User: The target is peptide-methionine (R)-S-oxide reductase from Flavobacteriales.

Target sequence: MKFILFIFACICCSAYSQNPKTPNAPAQDLTCQKTDAEWKAQLDDNAYYVLREAGTERPFSGLYNNHYEQGTYKCAGCDAPLYASDNKYDSGSGWPAFDRAVEGAVSYRKDNKLGYTRIELICSSCDGHLGHLFNDGPQQTTGQRHCINSVALVFNAENE

Starting binder sequence: MKFTKFELEIRLIEVNGEKYYAFIIFVIDEKGNPYYDQFKYPNKKDFDKAYKKALKLREKLLQ

Structure prediction before any mutation:
């Protein structure tokens, strides 16, 4: 009965299909534009690998994985504010997790790199790769997990 | 994309007193670049279903 299997696949994958406005990175005006050489000169190797080559940092290795101080997480490439500490939660994963981004700060793109579809999270200002979106987040808020590489972020403490 | 390594690691995790079934996908492409992903499920039925799909994916991509 292929119909039942199809229904389960559709339900499980519906989260990656066009939830926000359809992002199209080639058509967007980036606030921060640099050449690959400029990014490589600015960023250390791990940050460059993640932000510009869409790599993944090793789980449990990141500076912000177990970090819950009050403040703002900004893009390590372009300094754009991306996530607030109030939206950070413990996902039990090896990467920092947020239940939502600062309004308009991240863009979404379909990603099939590992042979299955994921939703890539990208900095709207510089097009840097941040991580991926999952639907196993806190159901009491958004149900979303923004799973973000620590090396893509720089934390600014808020001295309130 | 072609992979030289595609590994799955099962984890049992607990967050705020709640238990989850999880697995990590660890892959290495032909250039030696590593990639990681993690999936988490509150119940074994959904975990078993997803893990079975991950095993089939590994068989497909390592061939």
């Amino acid at each position: 009965m292929k119909f039942i299997l199809f229904i389960f696949a559709c339900i499980c994958c519906s989260a990656y299909s066009q939830n926000p406005k359809t992002p199209n990175a080639p058509a967007q005006d980036l606030t921060c534009q640099k050449t690959d050489a400029e990014w490589k000169a600015q960023l250390d190797d791990n940050a460059y690998y993640v932000l510009r080559e869409a790599g993944t940092e090793r789980p449990f290795s990141g500076l912000y994985n177990n970090h819950y101080e009050q403040g703002t997480y900004k893009c390590a490439g372009c300094d754009a504010p991306l996530y607030a500490s109030d939206n950070k939660y413990d996902s039990g994963s090896g990467w920092p997790a947020f239940d939502r981004a600062v309004e308009g700060a991240v863009s979404y793109r379909k990603d099939n790199k590992l042979g299955y579809t994921r939703i890539e999270l990208i900095c709207s200002s510089c097009d840097g790769h941040l991580g991926h979106l999952f639907n196993d987040g806190p159901q009491q808020t958004t149900g979303q997990r923004h799973c973000i590489n620590s090396v893509a972020l720089v934390f600014n403490a808020e001295n309130e | 994309m072609k992979f030289t390594k595609f590994e799955l690691e099962i984890r049992l995790i607990e967050v705020n007193g709640e238990k989850y079934y999880a697995f990590i996908i660890f892959v290495i492409d032909e250039k030696g670049n590593p990639y990681y992903d993690q999936f988490k499920y509150p119940n074994k039925k959904d975990f078993d279903k997803a893990y079975k799909k991950a095993l089939k994916l590994r068989e497909k991509l390592l061939q």

Model: All structures and binding changes here are computational predictions, not measurements.

User: What does arginine in place of Lys49, in the binder's helix, do?

Model: Predicted binding is essentially unchanged. Neither positively charged side chain keeps a consistent contact with the target, so the starting design remains the reference, the best design so far, on which each mutant is built and against which it is judged.

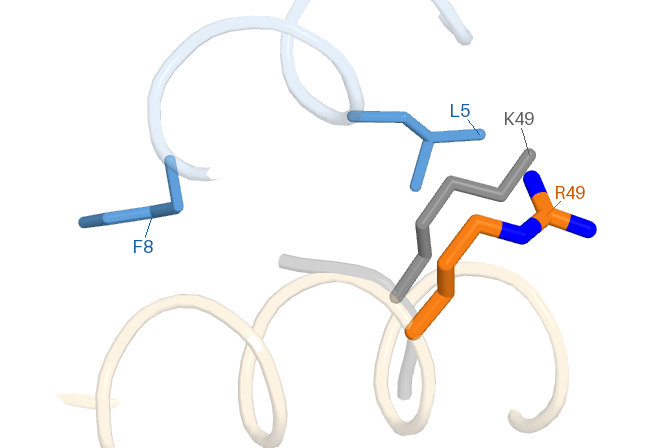
Arginine (orange) in place of binder Lys49 (gray), with the target's Leu5 and Phe8 in blue. Dashes in these pictures mark polar contacts in a single prediction; only those that persist from model to model count as bonds in the text.

User: And phenylalanine in place of Ile24, on the binder's second strand?

Model: This is predicted to strengthen binding. Isoleucine has no lasting contact with the target, whereas phenylalanine reaches its loop residues Pro59, Phe60, Ser93 and Trp95. The larger, flat ring probably suits this mostly nonpolar, aromatic patch. The mutant becomes the reference.

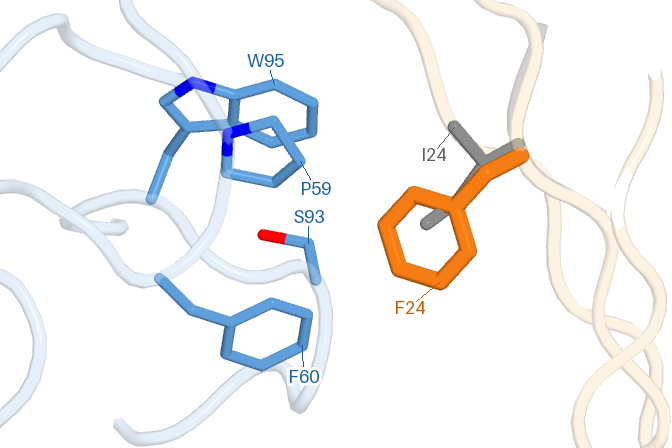
Phenylalanine in place of binder Ile24, with the target's Pro59, Phe60, Ser93 and Trp95.

User: What about valine in place of Tyr35, on the binder's third strand?

Model: Predicted binding is greatly reduced. Tyrosine lies against the target's Gly55, Lys113 and Leu114, and a short, branched valine probably cannot span those two loops. The mutant cannot be placed reliably on the target, so its contacts are unknown. The binder keeps Tyr35.

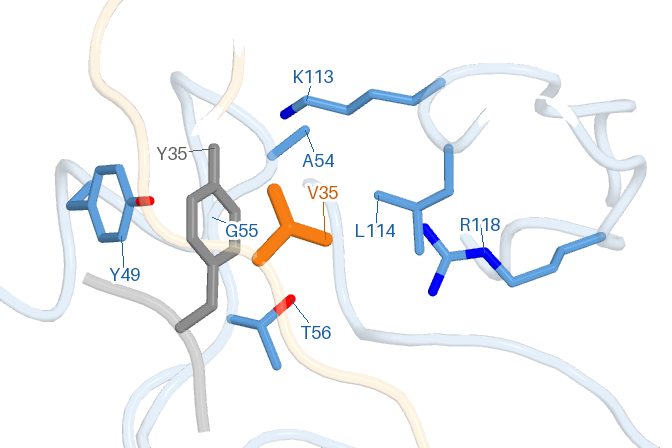
Valine in place of binder Tyr35, with target residues including Gly55, Lys113 and Leu114.

User: Further along that strand, how does arginine in place of Lys40 fare?

Model: Predicted binding is improved. Lysine forms a hydrogen bond to the backbone of target Ser91 and a salt bridge with target Asp136. Arginine keeps both, rests against Ser91 and adds a hydrogen bond to the Asp136 backbone. Its broader charged group, with more hydrogen-bond donors, may explain the gain, although both side chains sit near the like charge of target Arg145. Arg40 joins the reference.

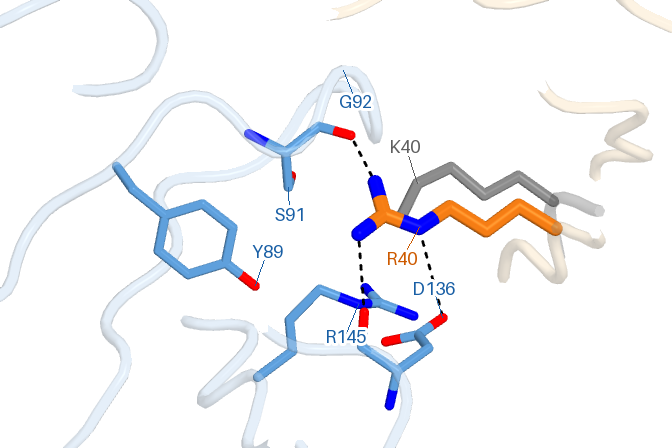
Arginine in place of binder Lys40, with the target's Ser91, Asp136 and Arg145.

User: Suppose the binder has tryptophan in place of Tyr36, on the third strand, and histidine in place of Leu61, in the helix?

Model: Predicted binding stays about the same. Tryptophan retains tyrosine's contacts with target Thr56, Arg58, Pro59 and Trp95, but not Glu57. Leucine only grazes target Leu114 and Gly115, and histidine grazes just Gly115. Another aromatic ring seems acceptable at position 36, though the mutations could offset each other. Neither is kept.

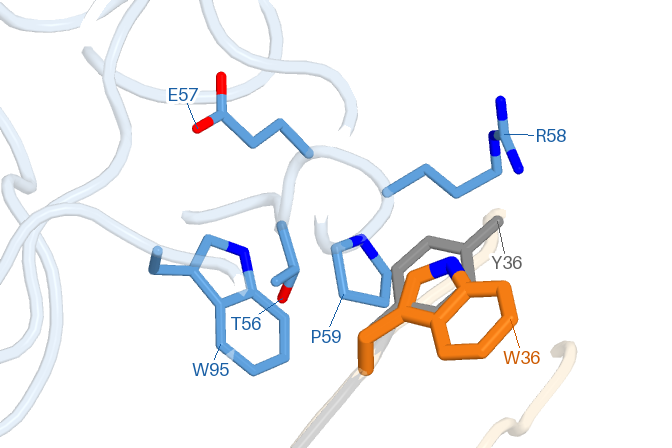
Tryptophan in place of binder Tyr36, with the target's Thr56, Glu57, Arg58, Pro59 and Trp95.

User: What happens with proline in place of Val15, on the binder's first strand?

Model: It is predicted to weaken binding. Valine touches target Asp90 and Ser91, while proline keeps only Ser91. Binder Arg40 also loses its hydrogen bond to the target's Asp136 backbone, though new contacts appear with target Phe60 and Arg118. Proline lacks a backbone amide hydrogen and may distort the strand. Valine stays.

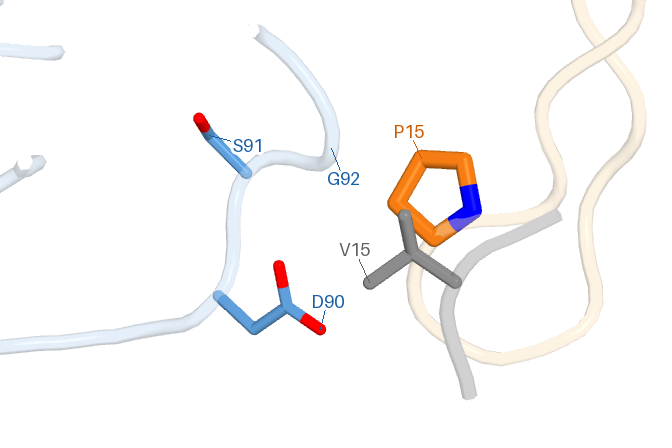
Proline in place of binder Val15, with the target's Asp90, Ser91 and Gly92.

User: And leucine in place of Ile13, on the same strand?

Model: There is no appreciable change in predicted binding. Both isomers merely brush target Gly92, so moving the side chain's branch alters little at the interface. The reference stands.

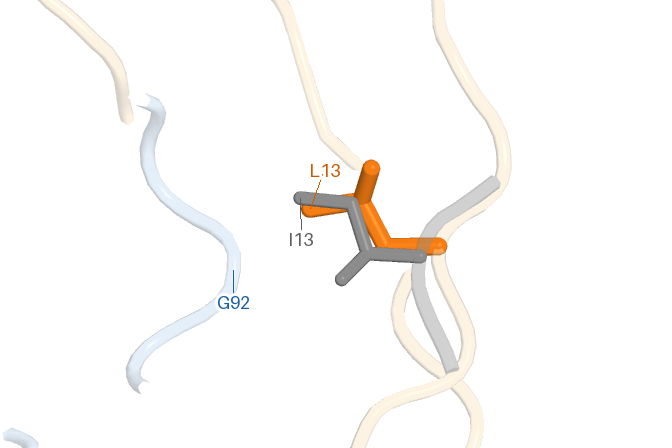
Leucine in place of binder Ile13, with the target's Gly92.

User: In the binder's helix, what does methionine in place of Leu57 do?

Model: Predicted binding is reduced. Leucine sits against target Gly115 and Tyr116, while methionine holds only Tyr116. A new contact between binder Asp37 and target Arg118 does not make up the difference. The flexible, unbranched chain may fit this loop less snugly, and leucine is retained.

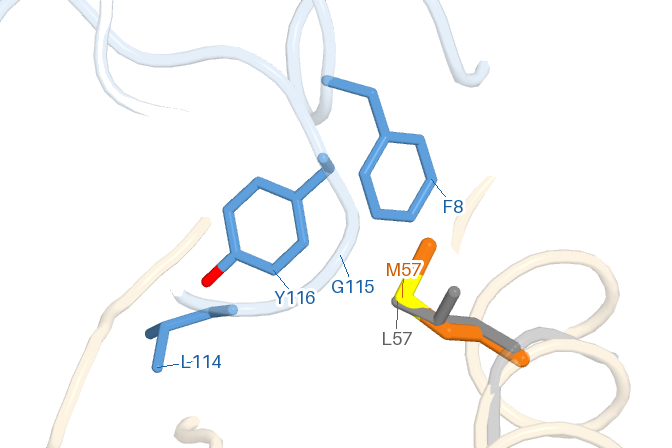
Methionine in place of binder Leu57, with the target's Leu114, Gly115 and Tyr116.

User: How about valine in place of Ile13 together with glutamine in place of Leu57 in the binder?

Model: The pair is predicted to weaken binding. Valine makes fuller contact with target Gly92 than isoleucine does. Glutamine trades leucine's packing against target Gly115 and Tyr116 for a hydrogen bond to the Gly115 backbone. Losing nonpolar contact is a plausible cause, but neither mutation is tested alone. Both are dropped.

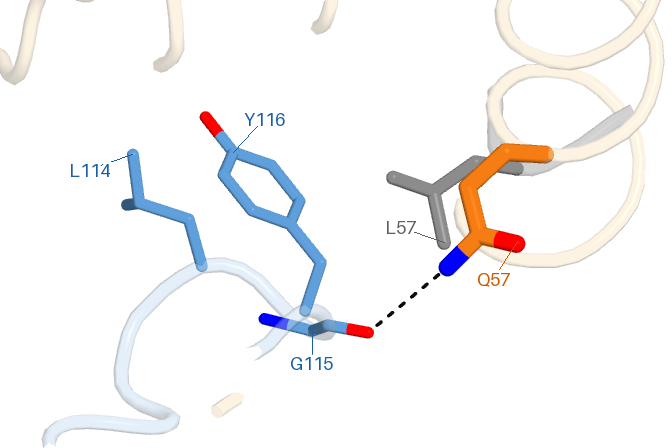
Glutamine in place of binder Leu57, with the target's Leu114, Gly115 and Tyr116.

User: What of isoleucine in place of Val27, on the binder's second strand, with methionine in place of Ala54, in its helix?

Model: Together they are predicted to strengthen binding. Isoleucine settles against target Leu114, which valine hardly reaches, and methionine meets target Tyr116, where alanine has no stable contact. Binder Asp37 also gains contact with Tyr116, while binder Phe24 loses target Trp95 and binder Arg40 loses its bond to the target's Asp136 backbone. The larger nonpolar side chains probably fill space along the target loop, though their shares cannot be separated. Both enter the reference.

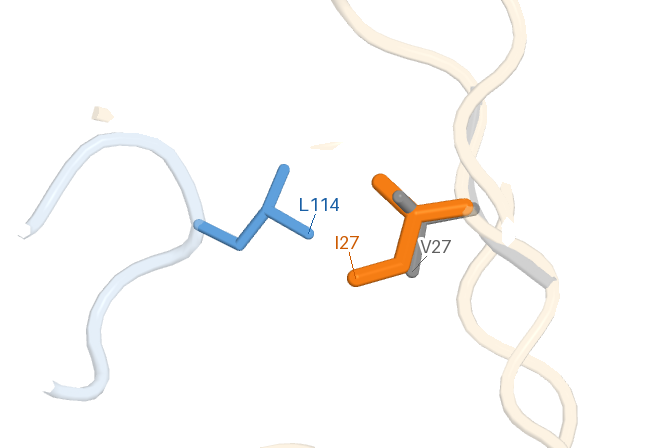
Isoleucine in place of binder Val27, with the target's Leu114.

User: What does tryptophan in place of the binder's Tyr35 do?

Model: Predicted binding is reduced. Tryptophan keeps target Lys113 and Leu114 but touches Ala54 instead of Gly55. Binder Met1 gains target Lys113, while binder Pro34 and Gln38 lose their packing against target Tyr49 and Trp95, respectively. The bulkier ring may displace its neighbours. Taken with the valine mutant, this suggests a site sized for tyrosine, which stays.

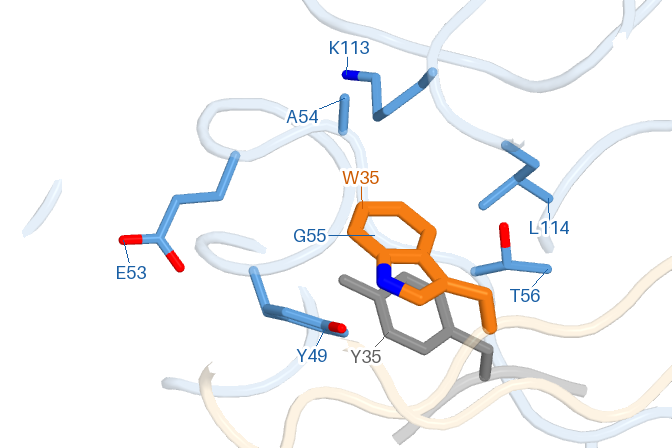
Tryptophan in place of binder Tyr35, with the target's Tyr49, Ala54, Gly55, Lys113 and Leu114.

User: And asparagine in place of the binder's Tyr36?

Model: This is predicted to weaken binding sharply. Tyrosine lies along target Thr56 through Pro59, touches Trp95 and hydrogen-bonds to Arg58. No dependable bound arrangement emerges with asparagine. Since the earlier mutant with tryptophan here holds up, a broad aromatic surface is probably what this small polar residue lacks. Tyrosine remains.

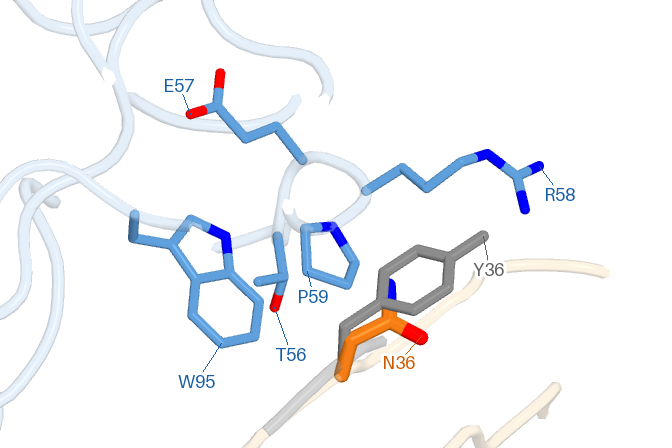
Asparagine in place of binder Tyr36, overlaid on the reference's pose, with the target's Thr56 through Pro59 and Trp95.

User: How does valine in place of the binder's Leu57 compare?

Model: Predicted binding is about unchanged. In the current reference leucine contacts target Tyr116; valine contacts Gly115 instead, and binder Tyr36 gains a backbone hydrogen bond to target Thr56. A smaller branched, nonpolar residue seems tolerable, at least with binder Met54 present. The reference keeps leucine.

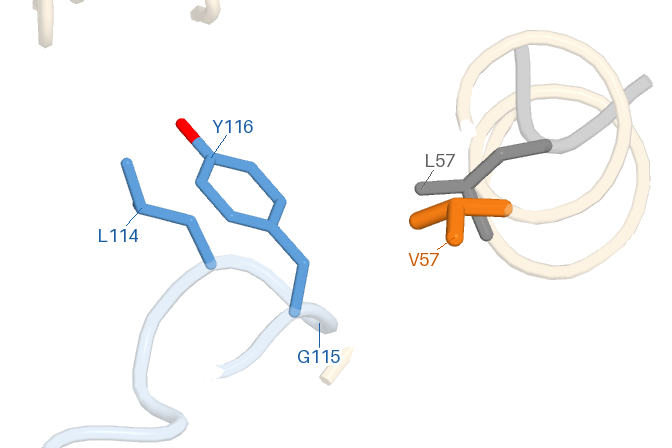
Valine in place of binder Leu57, with the target's Leu114, Gly115 and Tyr116.

User: What about alanine in place of Pro34, on the binder's third strand?

Model: Predicted binding is much reduced. The backbone hydrogen bond to Tyr49, in a target helix, survives, but the packing against that tyrosine disappears. Binder Val15, Tyr35 and Gln38 also lose contact with target Ser91, Gly55 and Trp95, respectively. Proline's ring probably both covers the tyrosine and holds the strand in shape, and it is retained.

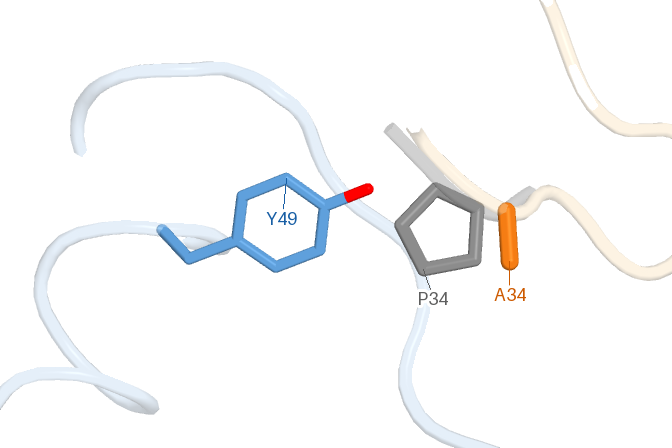
Alanine in place of binder Pro34, with the target's Tyr49.

User: What does leucine in place of Ile13 do in the present reference?

Model: It again leaves predicted binding much the same. Isoleucine skims target Ser91 and Gly92, and leucine skims only Gly92. A new contact between binder Met1 and target Gly115 brings no evident benefit, and the mutation is not adopted.

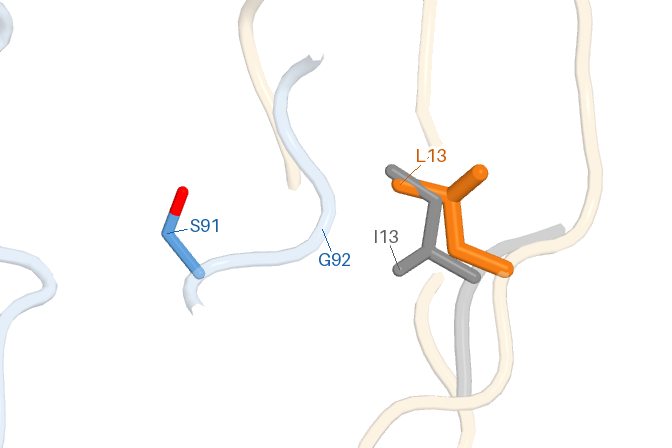
Leucine in place of binder Ile13, with the target's Ser91 and Gly92.

User: And tryptophan in place of Tyr20, on the binder's second strand?

Model: Predicted binding is improved. Tyrosine has no persistent target contact, but the larger tryptophan reaches target Asp136. The binder also shifts, and its Phe24 regains target Trp95. The gain could come from the new contact, the repositioning or both. This mutant is now the reference.

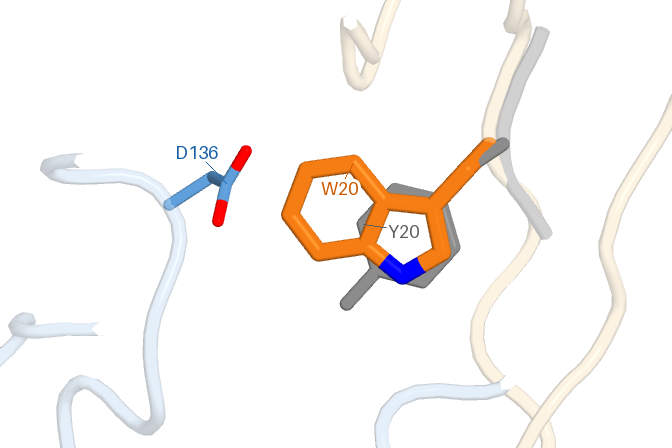
Tryptophan in place of binder Tyr20, with the target's Asp136.

User: What happens with tyrosine in place of the binder's Arg40?

Model: It is predicted to weaken binding greatly. Tyrosine keeps the hydrogen bond to the target's Ser91 backbone, adds one to the Ser93 backbone and lies against Asp136 and Arg145. However, the binder moves: its Val15 loses target Asp90, and its Phe24 loses target Phe60 and Trp95. A rigid, neutral ring may fit locally at the expense of the wider interface. Arginine stays.

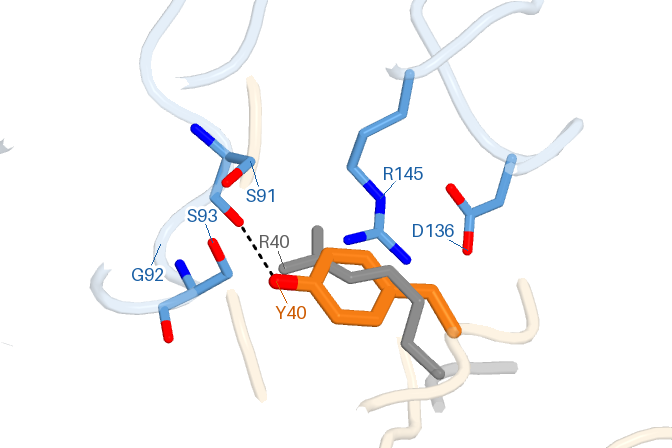
Tyrosine in place of binder Arg40, with the target's Ser91, Ser93, Asp136 and Arg145.

User: How about methionine in place of Phe39 with serine in place of Arg40, both on the binder's third strand?

Model: Predicted binding is strongly reduced. Methionine keeps target Tyr116 but loses Phe134, and serine hydrogen-bonds to target Asp136 but gives up Ser91. The binder shifts, gaining contacts with target Arg58, Phe134 and Arg145 through its third strand, while its Val15, Phe24 and Ile25 lose target Asp90, Trp95 and Tyr116, respectively. Losing either the aromatic ring or the long positive side chain could be responsible. Neither mutation is kept.

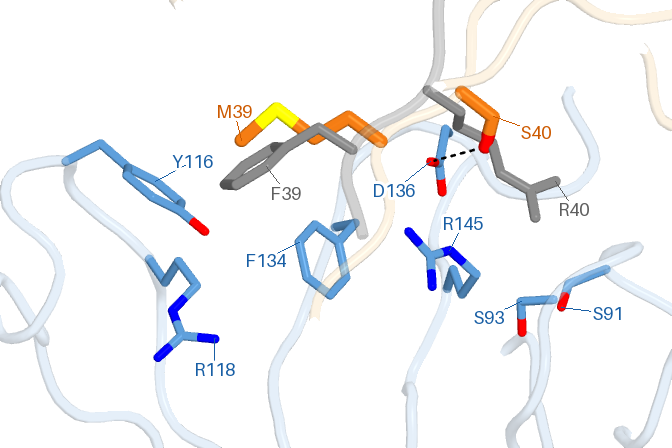
Serine in place of binder Arg40 and methionine in place of binder Phe39, with the target's Ser91, Tyr116, Phe134 and Asp136.

User: And valine in place of Ile27 with phenylalanine in place of Leu57 in the binder?

Model: This combination is predicted to weaken binding. Valine loosens the contact with target Leu114, while phenylalanine touches target Gly115 as well as Tyr116. The binder repositions, its Met1 gaining target Lys113 but its Phe39 and Arg40 losing packing against target Phe134 and Ser91, respectively. The shorter valine, the bulkier ring or both may be at fault. The reference stands.

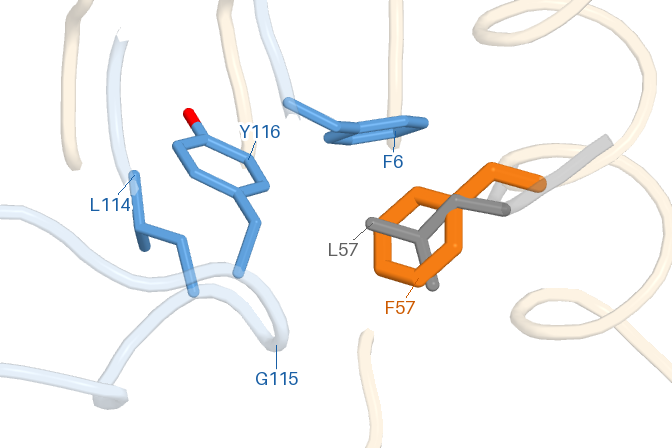
Phenylalanine in place of binder Leu57, with the target's Leu114, Gly115 and Tyr116.

User: Which design is best overall?

Model: It is the binder with tryptophan in place of Tyr20, phenylalanine in place of Ile24, isoleucine in place of Val27, arginine in place of Lys40 and methionine in place of Ala54. Its predicted binding is greatly improved over the start, and its interface is modelled with confidence.

Final binder sequence: MKFTKFELEIRLIEVNGEKWYAFFIFIIDEKGNPYYDQFRYPNKKDFDKAYKKMLKLREKLLQ

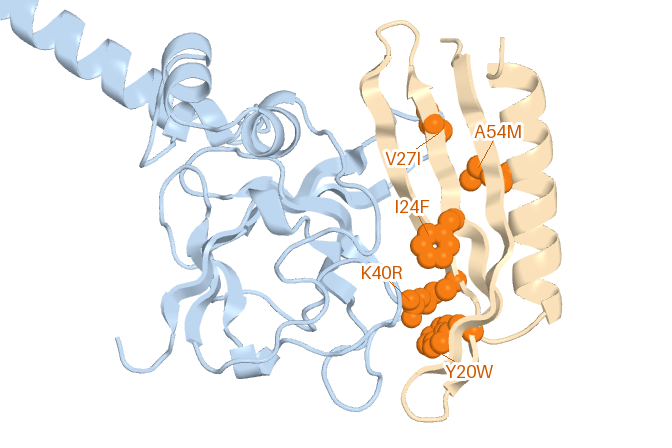
The whole final complex, with the target pale blue, the binder pale orange and the side chains that differ from the start as orange spheres.

User: What does this target want from a binder?

Model: The predictions favor an interface centred on the binder's third strand: proline at 34 against target Tyr49, tyrosine at 35 between target Gly55 and Leu114, and a large aromatic at 36 against target Pro59 and Trp95. Arginine is preferred at 40, beside target Ser91 and Asp136. Binder Asp37 forms a salt bridge with target Arg118, and binder Phe39 meets target Tyr116 and Phe134, though neither is tested alone.

Around that strand, the predictions favor larger hydrophobic side chains where the starting binder falls short: phenylalanine at 24 for the patch around target Phe60 and Trp95, tryptophan at 20 by target Asp136, and isoleucine at 27 paired with methionine at 54 along target Leu114 and Tyr116. Binder position 57 does best with branched, nonpolar leucine or valine, while conservative swaps at 13 and 49 matter little.

The predictions argue against shrinking the binder's aromatics at 35 and 36, enlarging 35, replacing Pro34 with alanine or putting proline at 15. They also disfavor both mutants with a neutral residue at 40, whose new hydrogen bonds come with a shifted binder and lost packing elsewhere.